# Substitutions at the interface of a nanobody and a phage AAA domain protein

The target is an ATPase dynein-related AAA domain-containing protein from an unclassified member of the Caudoviricetes, and the sequence used may represent a single domain. The binder is a nanobody (VHH).

Target sequence: MKEKILIIGRPGTGKTDLANVLAELMNYNLVEEVPSAQWLFVNAKPRTVYVSNSITRAEATVYLKDFTVIAVSNL

Starting nanobody: QLQLVESGGGLVQAGGSLRLSCTASGSAYWMGWFRQGPGKEREFVASINGRSGNIYYVDSVKGRFTISRDNAKNTLYLQMNSLKSEDTAVYYCAAAQSSGGRRSDHWGKGTRVTVSS

Computed backbone of the complex, before any changes:
Amino acid sequence: MKEKILIIGRPGTGKTDLANVLAELMNYNLVEEVPSAQWLFVNAKPRTVYVSNSITRAEATVYLKDFTVIAVSNL
Amino acid sequence: QLQLVESGGGLVQAGGSLRLSCTASGSAYWMGWFRQGPGKEREFVASINGRSGNIYYVDSVKGRFTISRDNAKNTLYLQMNSLKSEDTAVYYCAAAQSSGGRRSDHWGKGTRVTVSS
Repeated sequence: MKEKILIIGRPGTGKTDLANVLAELMNYNLVEEVPSAQWLFVNAKPRTVYVSNSITRAEATVYLKDFTVIAVSNL
Repeated sequence: QLQLVESGGGLVQAGGSLRLSCTASGSAYWMGWFRQGPGKEREFVASINGRSGNIYYVDSVKGRFTISRDNAKNTLYLQMNSLKSEDTAVYYCAAAQSSGGRRSDHWGKGTRVTVSS
């Protein structure tokens, strides 16, 4: 099975650093600034880490059921 | 060069708990847990960034799993509560080090967790 990862959260929560680490560890592609959940539903590629500042957890639940979703929180 | 050794896996009934440990032979700024279920690719579970303090979880484990780190012992923990059969997997420790702007990544050999119903 090929995995698709979506990292969501507000700007400044460390999403980019996590995305870079995961992409390197898993040998996945990295695509930042994804425009919408609907876009990902149509266009997503396997073995890719996506980063969004704007997609919500609710939208991911509705449209992106086959993704691994990581919702970051600032601690 | 960096060695990672996982422990604490085993057989547990659904609803039960396990605590995984990963001892590192040195320090790493990022440590995390991945898991690989039968017939699946390795997937992210949780991580700690030791520089920023940021902790991340995959949504499916939020509220059930807690990641923590003891820096004095170079040991990463994963407390797994309310275990479900879909949590059955080999759990891998991973670490990222950074020196001179270059990242080096390391994997442990894994510890098996089996959740029976």

Numbering is sequential along each chain and follows no antibody scheme. The target site comprises a helix bearing D17, L18, V21, L22, E24 and L25, the preceding loop around T13, and strands that include I7 and V69 to V72.

All structures and binding changes described here are computed, not measured. Each variant is made from and compared with the template, the best design up to that point.

## The target helix and its surroundings

The predicted effect of N49→R on binding is negative. Binder N49 hydrogen-bonds to target D17, whereas arginine lies against that aspartate and forms a salt bridge. The charges are complementary, so the result may reflect a preference for a short polar side chain here. The template keeps N49.

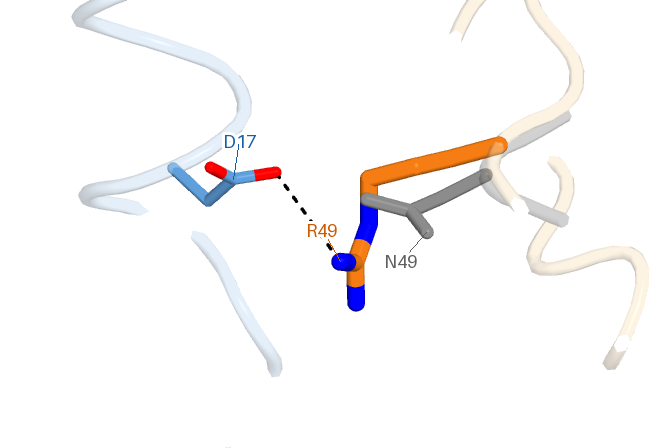
N49→R beside target D17, with the old side chain in gray, the new one in orange and target residues in blue. Dashes in these pictures mark polar contacts in a single prediction; the text counts only contacts that most of the models share.

With G53→Y and R103→F together, modelled binding suffers greatly. In the template, binder G53 has no stable contact, while R103 rests against target V21 and E24 and pairs with the latter's charge. The variant cannot be placed reliably on the target, so its contacts are unknown and neither substitution can be blamed alone. Both are discarded.

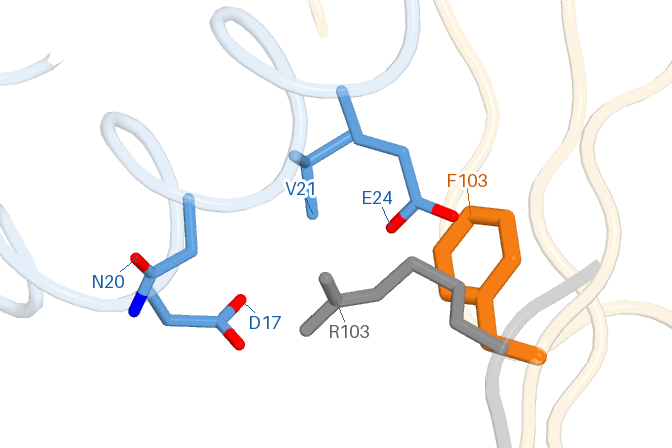
R103→F, with the variant overlaid on the template's pose, near target D17, N20, V21 and E24.

What A94→I does in the model is strengthen binding. Both side chains touch target L25, and the larger isoleucine plausibly fills the space beside this leucine better. Contacts also shift elsewhere: binder N54 gains a hydrogen bond to the backbone of target T13, while binder Y56 loses one to that of target G14. I94 enters the template.

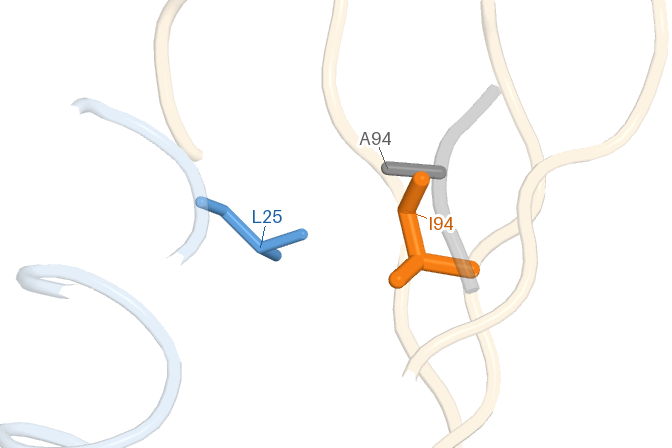
A94→I next to target L25.

The binder is changed by R103→T, and a severe impairment of binding is predicted. Arginine lies along target N20 and V21, hydrogen-bonds to the N20 backbone and forms a salt bridge with target E24. Threonine lacks both its reach and its charge, which may matter in this template, but the variant's placement is too uncertain to establish a cause. R103 stays.

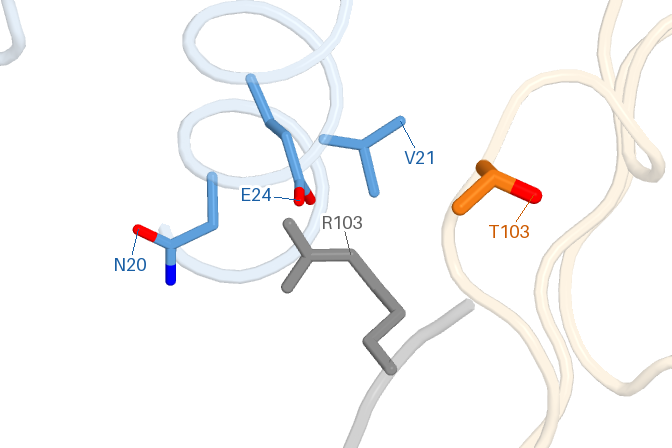
R103→T, with the variant superimposed on the template's pose, near target N20, V21 and E24.

After D105→R, the binder is expected to hold the target far more loosely than the template does. Binder D105 touches target L25 and sits near the like charge of target E24, so charge reversal looks attractive in principle. However, no dependable binding geometry emerges for the variant, and the contacts leave the loss unexplained. The substitution is dropped.

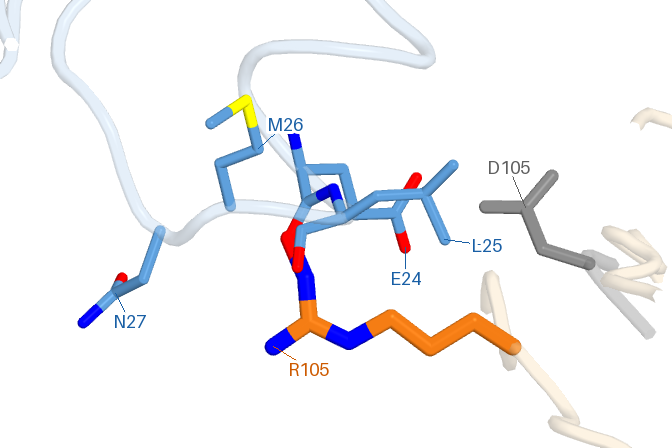
D105→R with target E24, L25, M26 and N27.

## The target loop, strand edge and helix face

The computed effect of S52→T with I55→L is positive for binding. Binder S52 has no persistent contact, whereas threonine reaches target T13. Leucine at 55 keeps the main-chain hydrogen bond to target S73 but gives up isoleucine's packing there. Nearby, binder R51 gains a salt bridge to target D17, and binder N54 meets target V72 while losing its bond to the T13 backbone. The two contributions cannot be separated, and both substitutions are carried forward.

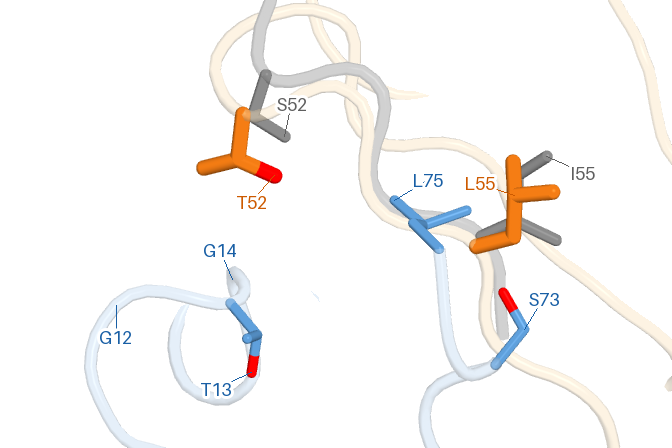
S52→T and I55→L with target G12, T13, G14, S73 and L75.

In the case of N49→W, predicted binding suffers badly. The indole lies against target D17 and V21, but the asparagine's hydrogen bond to D17 disappears, as do the contacts of binder Y29 and R51 with that aspartate. Taken with the arginine result, this suggests that the space around target D17 accommodates bulk poorly. N49 is retained.

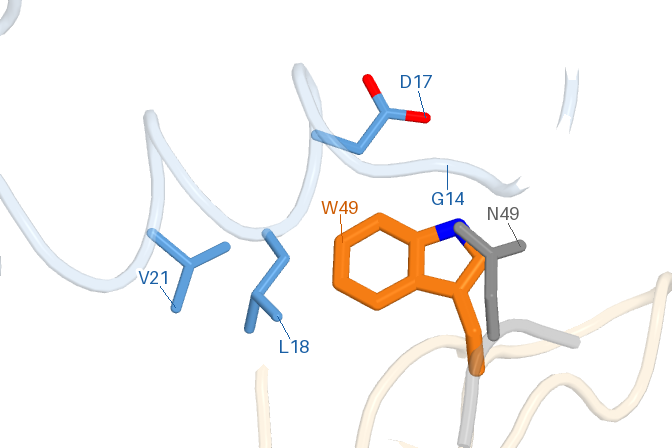
N49→W among target G14, D17, L18 and V21.

What D105→Y does is boost predicted binding. Tyrosine keeps the contact with target L25, extends over target V21 and E24, and hydrogen-bonds to E24. The gain probably comes from replacing a repelling carboxylate with a neutral ring that suits this partly hydrophobic, partly acidic surface. Y105 joins the template.

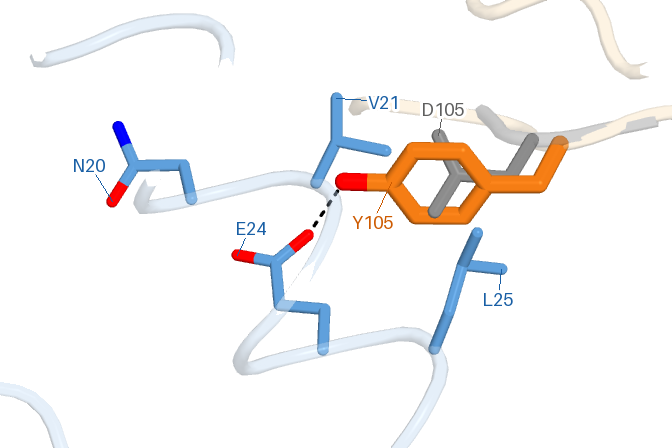
D105→Y against target N20, V21, E24 and L25.

The binder is altered by Y56→W, with no net effect on computed binding. Tyrosine nestles among target I7, T13, K15, L18 and I70 to V72, hydrogen-bonding to both the backbone and the side chain of T13. Tryptophan also reaches target I8, G9 and G14 but keeps only the backbone bond. Wider packing may offset the lost polar interaction, and Y56 remains.

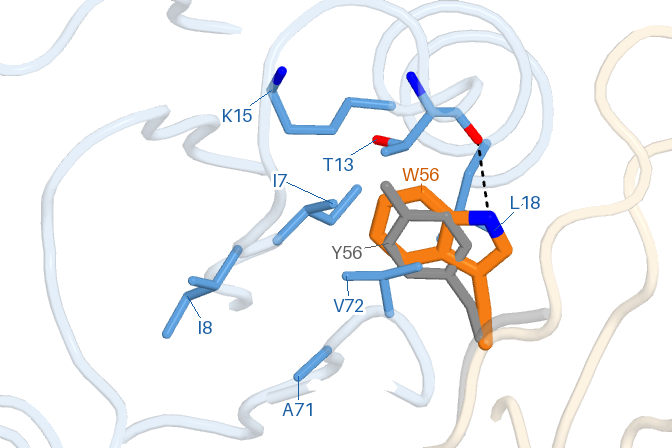
Y56→W among target I7, I8, T13, K15, L18, A71 and V72.

After R103→Y, the binder is predicted to hold on about as tightly as the template does. Arginine's contact with target N20 and salt bridge to target E24 vanish, tyrosine finds no lasting partner, and binder Y105 loses its hydrogen bond to E24. The salt bridge thus appears dispensable here. Y105 may supply packing that the threonine variant lacked, although no variant tests this directly. R103 is kept.

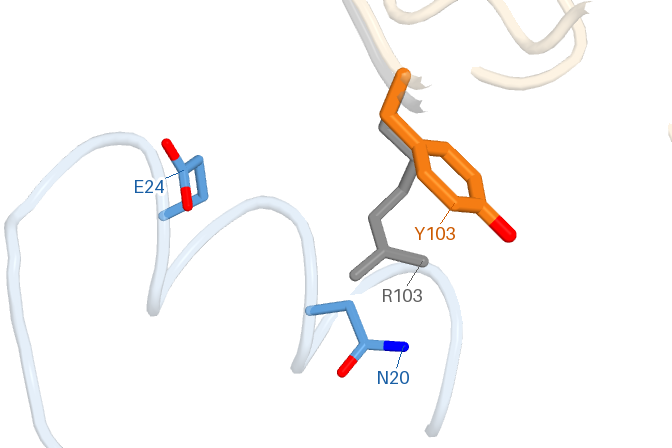
R103→Y near target N20 and E24.

## Around the target's T13 loop

The modelled effect of N54→I on binding is unfavorable. Binder N54 touches target T13 and V72, while isoleucine touches only T13. A branched hydrocarbon may be a poor neighbor for the polar backbone of this glycine-rich loop. The template is unchanged.

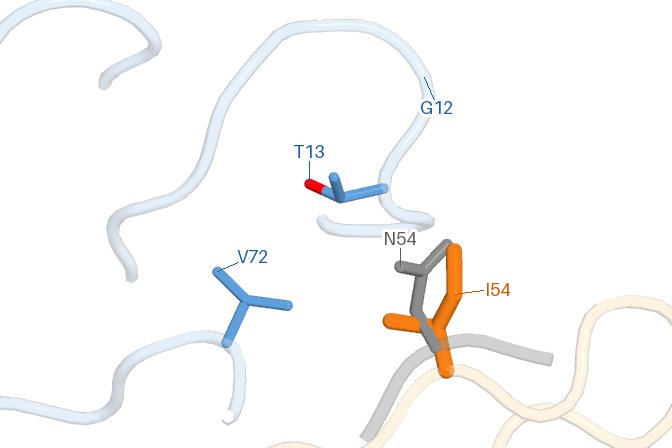
N54→I with target G12, T13 and V72.

As for N54→S, predicted binding is essentially unaffected. Serine also loses target V72, but it stays against target T13 and hydrogen-bonds to its backbone. Loss of the V72 contact alone therefore seems insufficient to explain the isoleucine result, and a small polar residue appears preferable. N54 stays in the template.

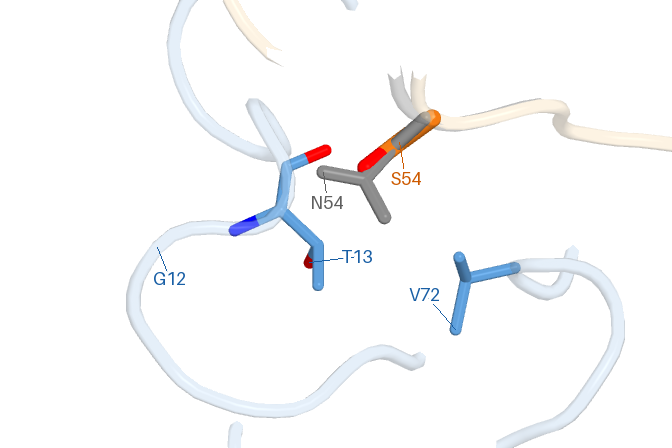
N54→S with target G12, T13 and V72.

What N54→I and Y105→H do together is reduce computed binding. Isoleucine again lacks the contact with target V72. Histidine preserves the hydrogen bond to target E24 and the packing against E24 and L25, but falls short of target V21. Since N54→I is unfavorable by itself, the effect of histidine is unresolved. Neither is adopted.

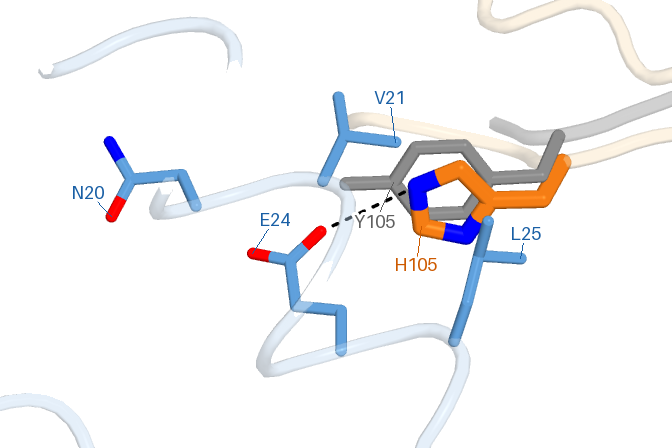
Y105→H beside target N20, V21, E24 and L25.

The binder is changed by Y56→D, and what follows in the model is a large loss of binding. Of tyrosine's partners, aspartate retains only target L18 and V72, and the hydrogen bonds to target T13 are gone. Binder Y29 and N49 also disengage from target D17. Placing a short, charged group in a largely hydrophobic pocket is the likely cost. The template keeps Y56.

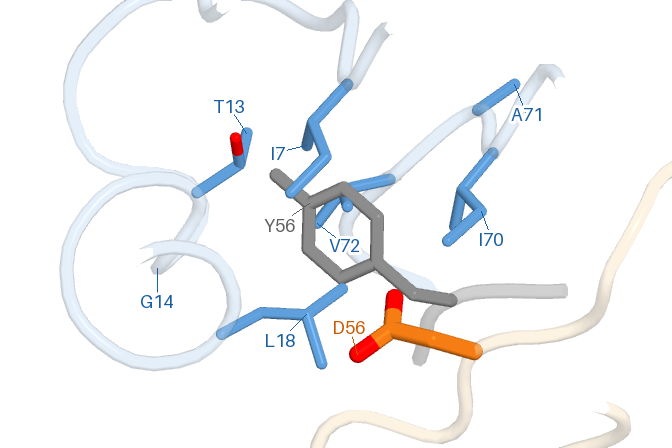
Y56→D among target I7, T13, G14, L18, I70, A71 and V72.

After T52→L, the binder is expected to grip the target more loosely than the template does. In this template, threonine only grazes target G12, T13 and G14, whereas leucine rests against T13. The added contact does not explain the decline, though leucine may be too large to sit comfortably by the loop. T52 is retained.

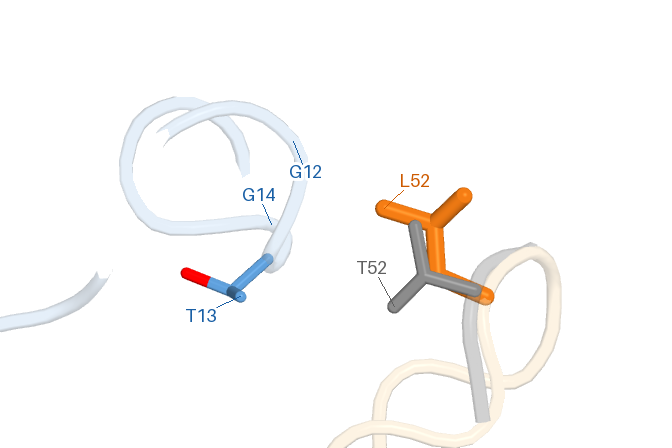
T52→L alongside target G12, T13 and G14.

## Along the target helix from D17 to L25

The predicted effect of S47→L on binding is strongly negative. Serine merely brushes target L18. Leucine reaches target L22, but binder F34 loses its contact with L22, binder F44 loses target L18, and binder N49 loses its hydrogen bond to target D17. The larger side chain seems to wedge its neighbors away from the helix. S47 stays.

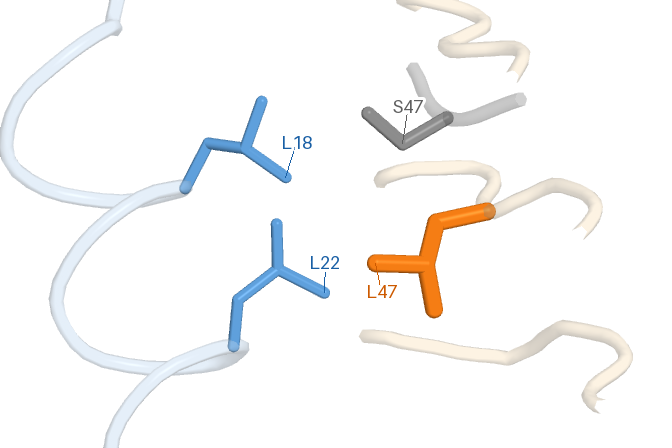
S47→L facing target L18 and L22.

With Y29→F, modelled binding is much the same. Either ring lies against target D17, which suggests that the tyrosine hydroxyl contributes little to this contact. The template keeps Y29.

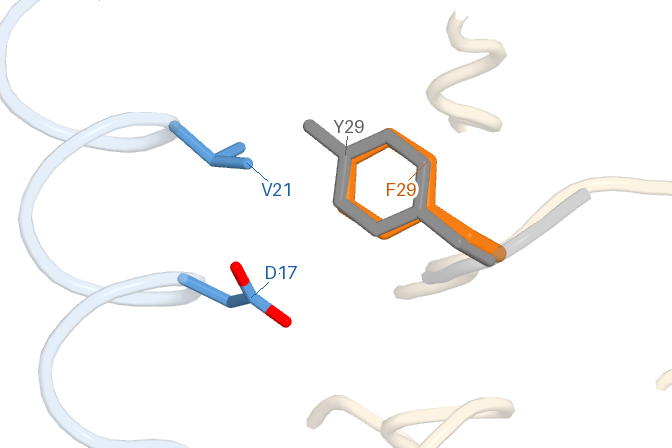
Y29→F near target D17 and V21.

What Y105→P does is weaken predicted binding. Proline still touches target E24 and L25, but it neither reaches target V21 nor hydrogen-bonds to E24, and binder R103 loses its salt bridge. Its small ring, lack of a donor and constrained backbone may all contribute. Y105 is retained.

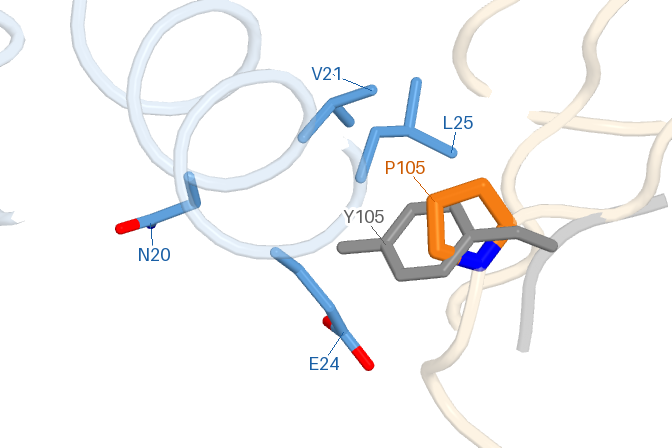
Y105→P with target N20, V21, E24 and L25.

## The interface as a whole

The best design carries S52→T, I55→L, A94→I and D105→Y. It is predicted to bind far better than the starting nanobody, and its interface is modelled with confidence.

Final nanobody: QLQLVESGGGLVQAGGSLRLSCTASGSAYWMGWFRQGPGKEREFVASINGRTGNLYYVDSVKGRFTISRDNAKNTLYLQMNSLKSEDTAVYYCIAAQSSGGRRSYHWGKGTRVTVSS

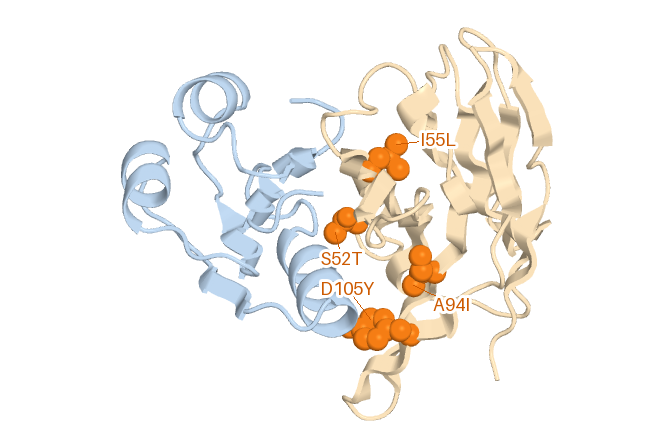
The final complex, with the target in pale blue, the binder in pale orange and side chains that differ from the start as orange spheres.

The predictions favor aromatic cover for the target helix, with binder W30, F34, F44, Y105 and W107 spread over target L18, V21, L22 and L25. At binder position 105, a neutral ring that also hydrogen-bonds to target E24 is preferred to aspartate, arginine or proline. Isoleucine is favored over alanine at 94, although its contact with target L25 does not persist in the final model. Binder position 56 calls for a large aromatic, tyrosine or tryptophan, between the target's loop, helix and strands.

Around this core, binder L55, Y57 and D59 make main-chain hydrogen bonds with target S73, A71 and V69, respectively. Binder R51, D59 and R103 form salt bridges with target D17, R57 and E24, although tyrosine is tolerated at 103 in the design carrying Y105.

Near the target's T13 loop, D17 and L18, the predictions favor compact polar binder residues: serine at 47, asparagine at 49, threonine at 52 (introduced together with L55), and asparagine or serine at 54. They disfavor bulky or hydrophobic replacements at these positions, even ones that make a new contact, and they strongly disfavor aspartate in the pocket occupied by binder Y56.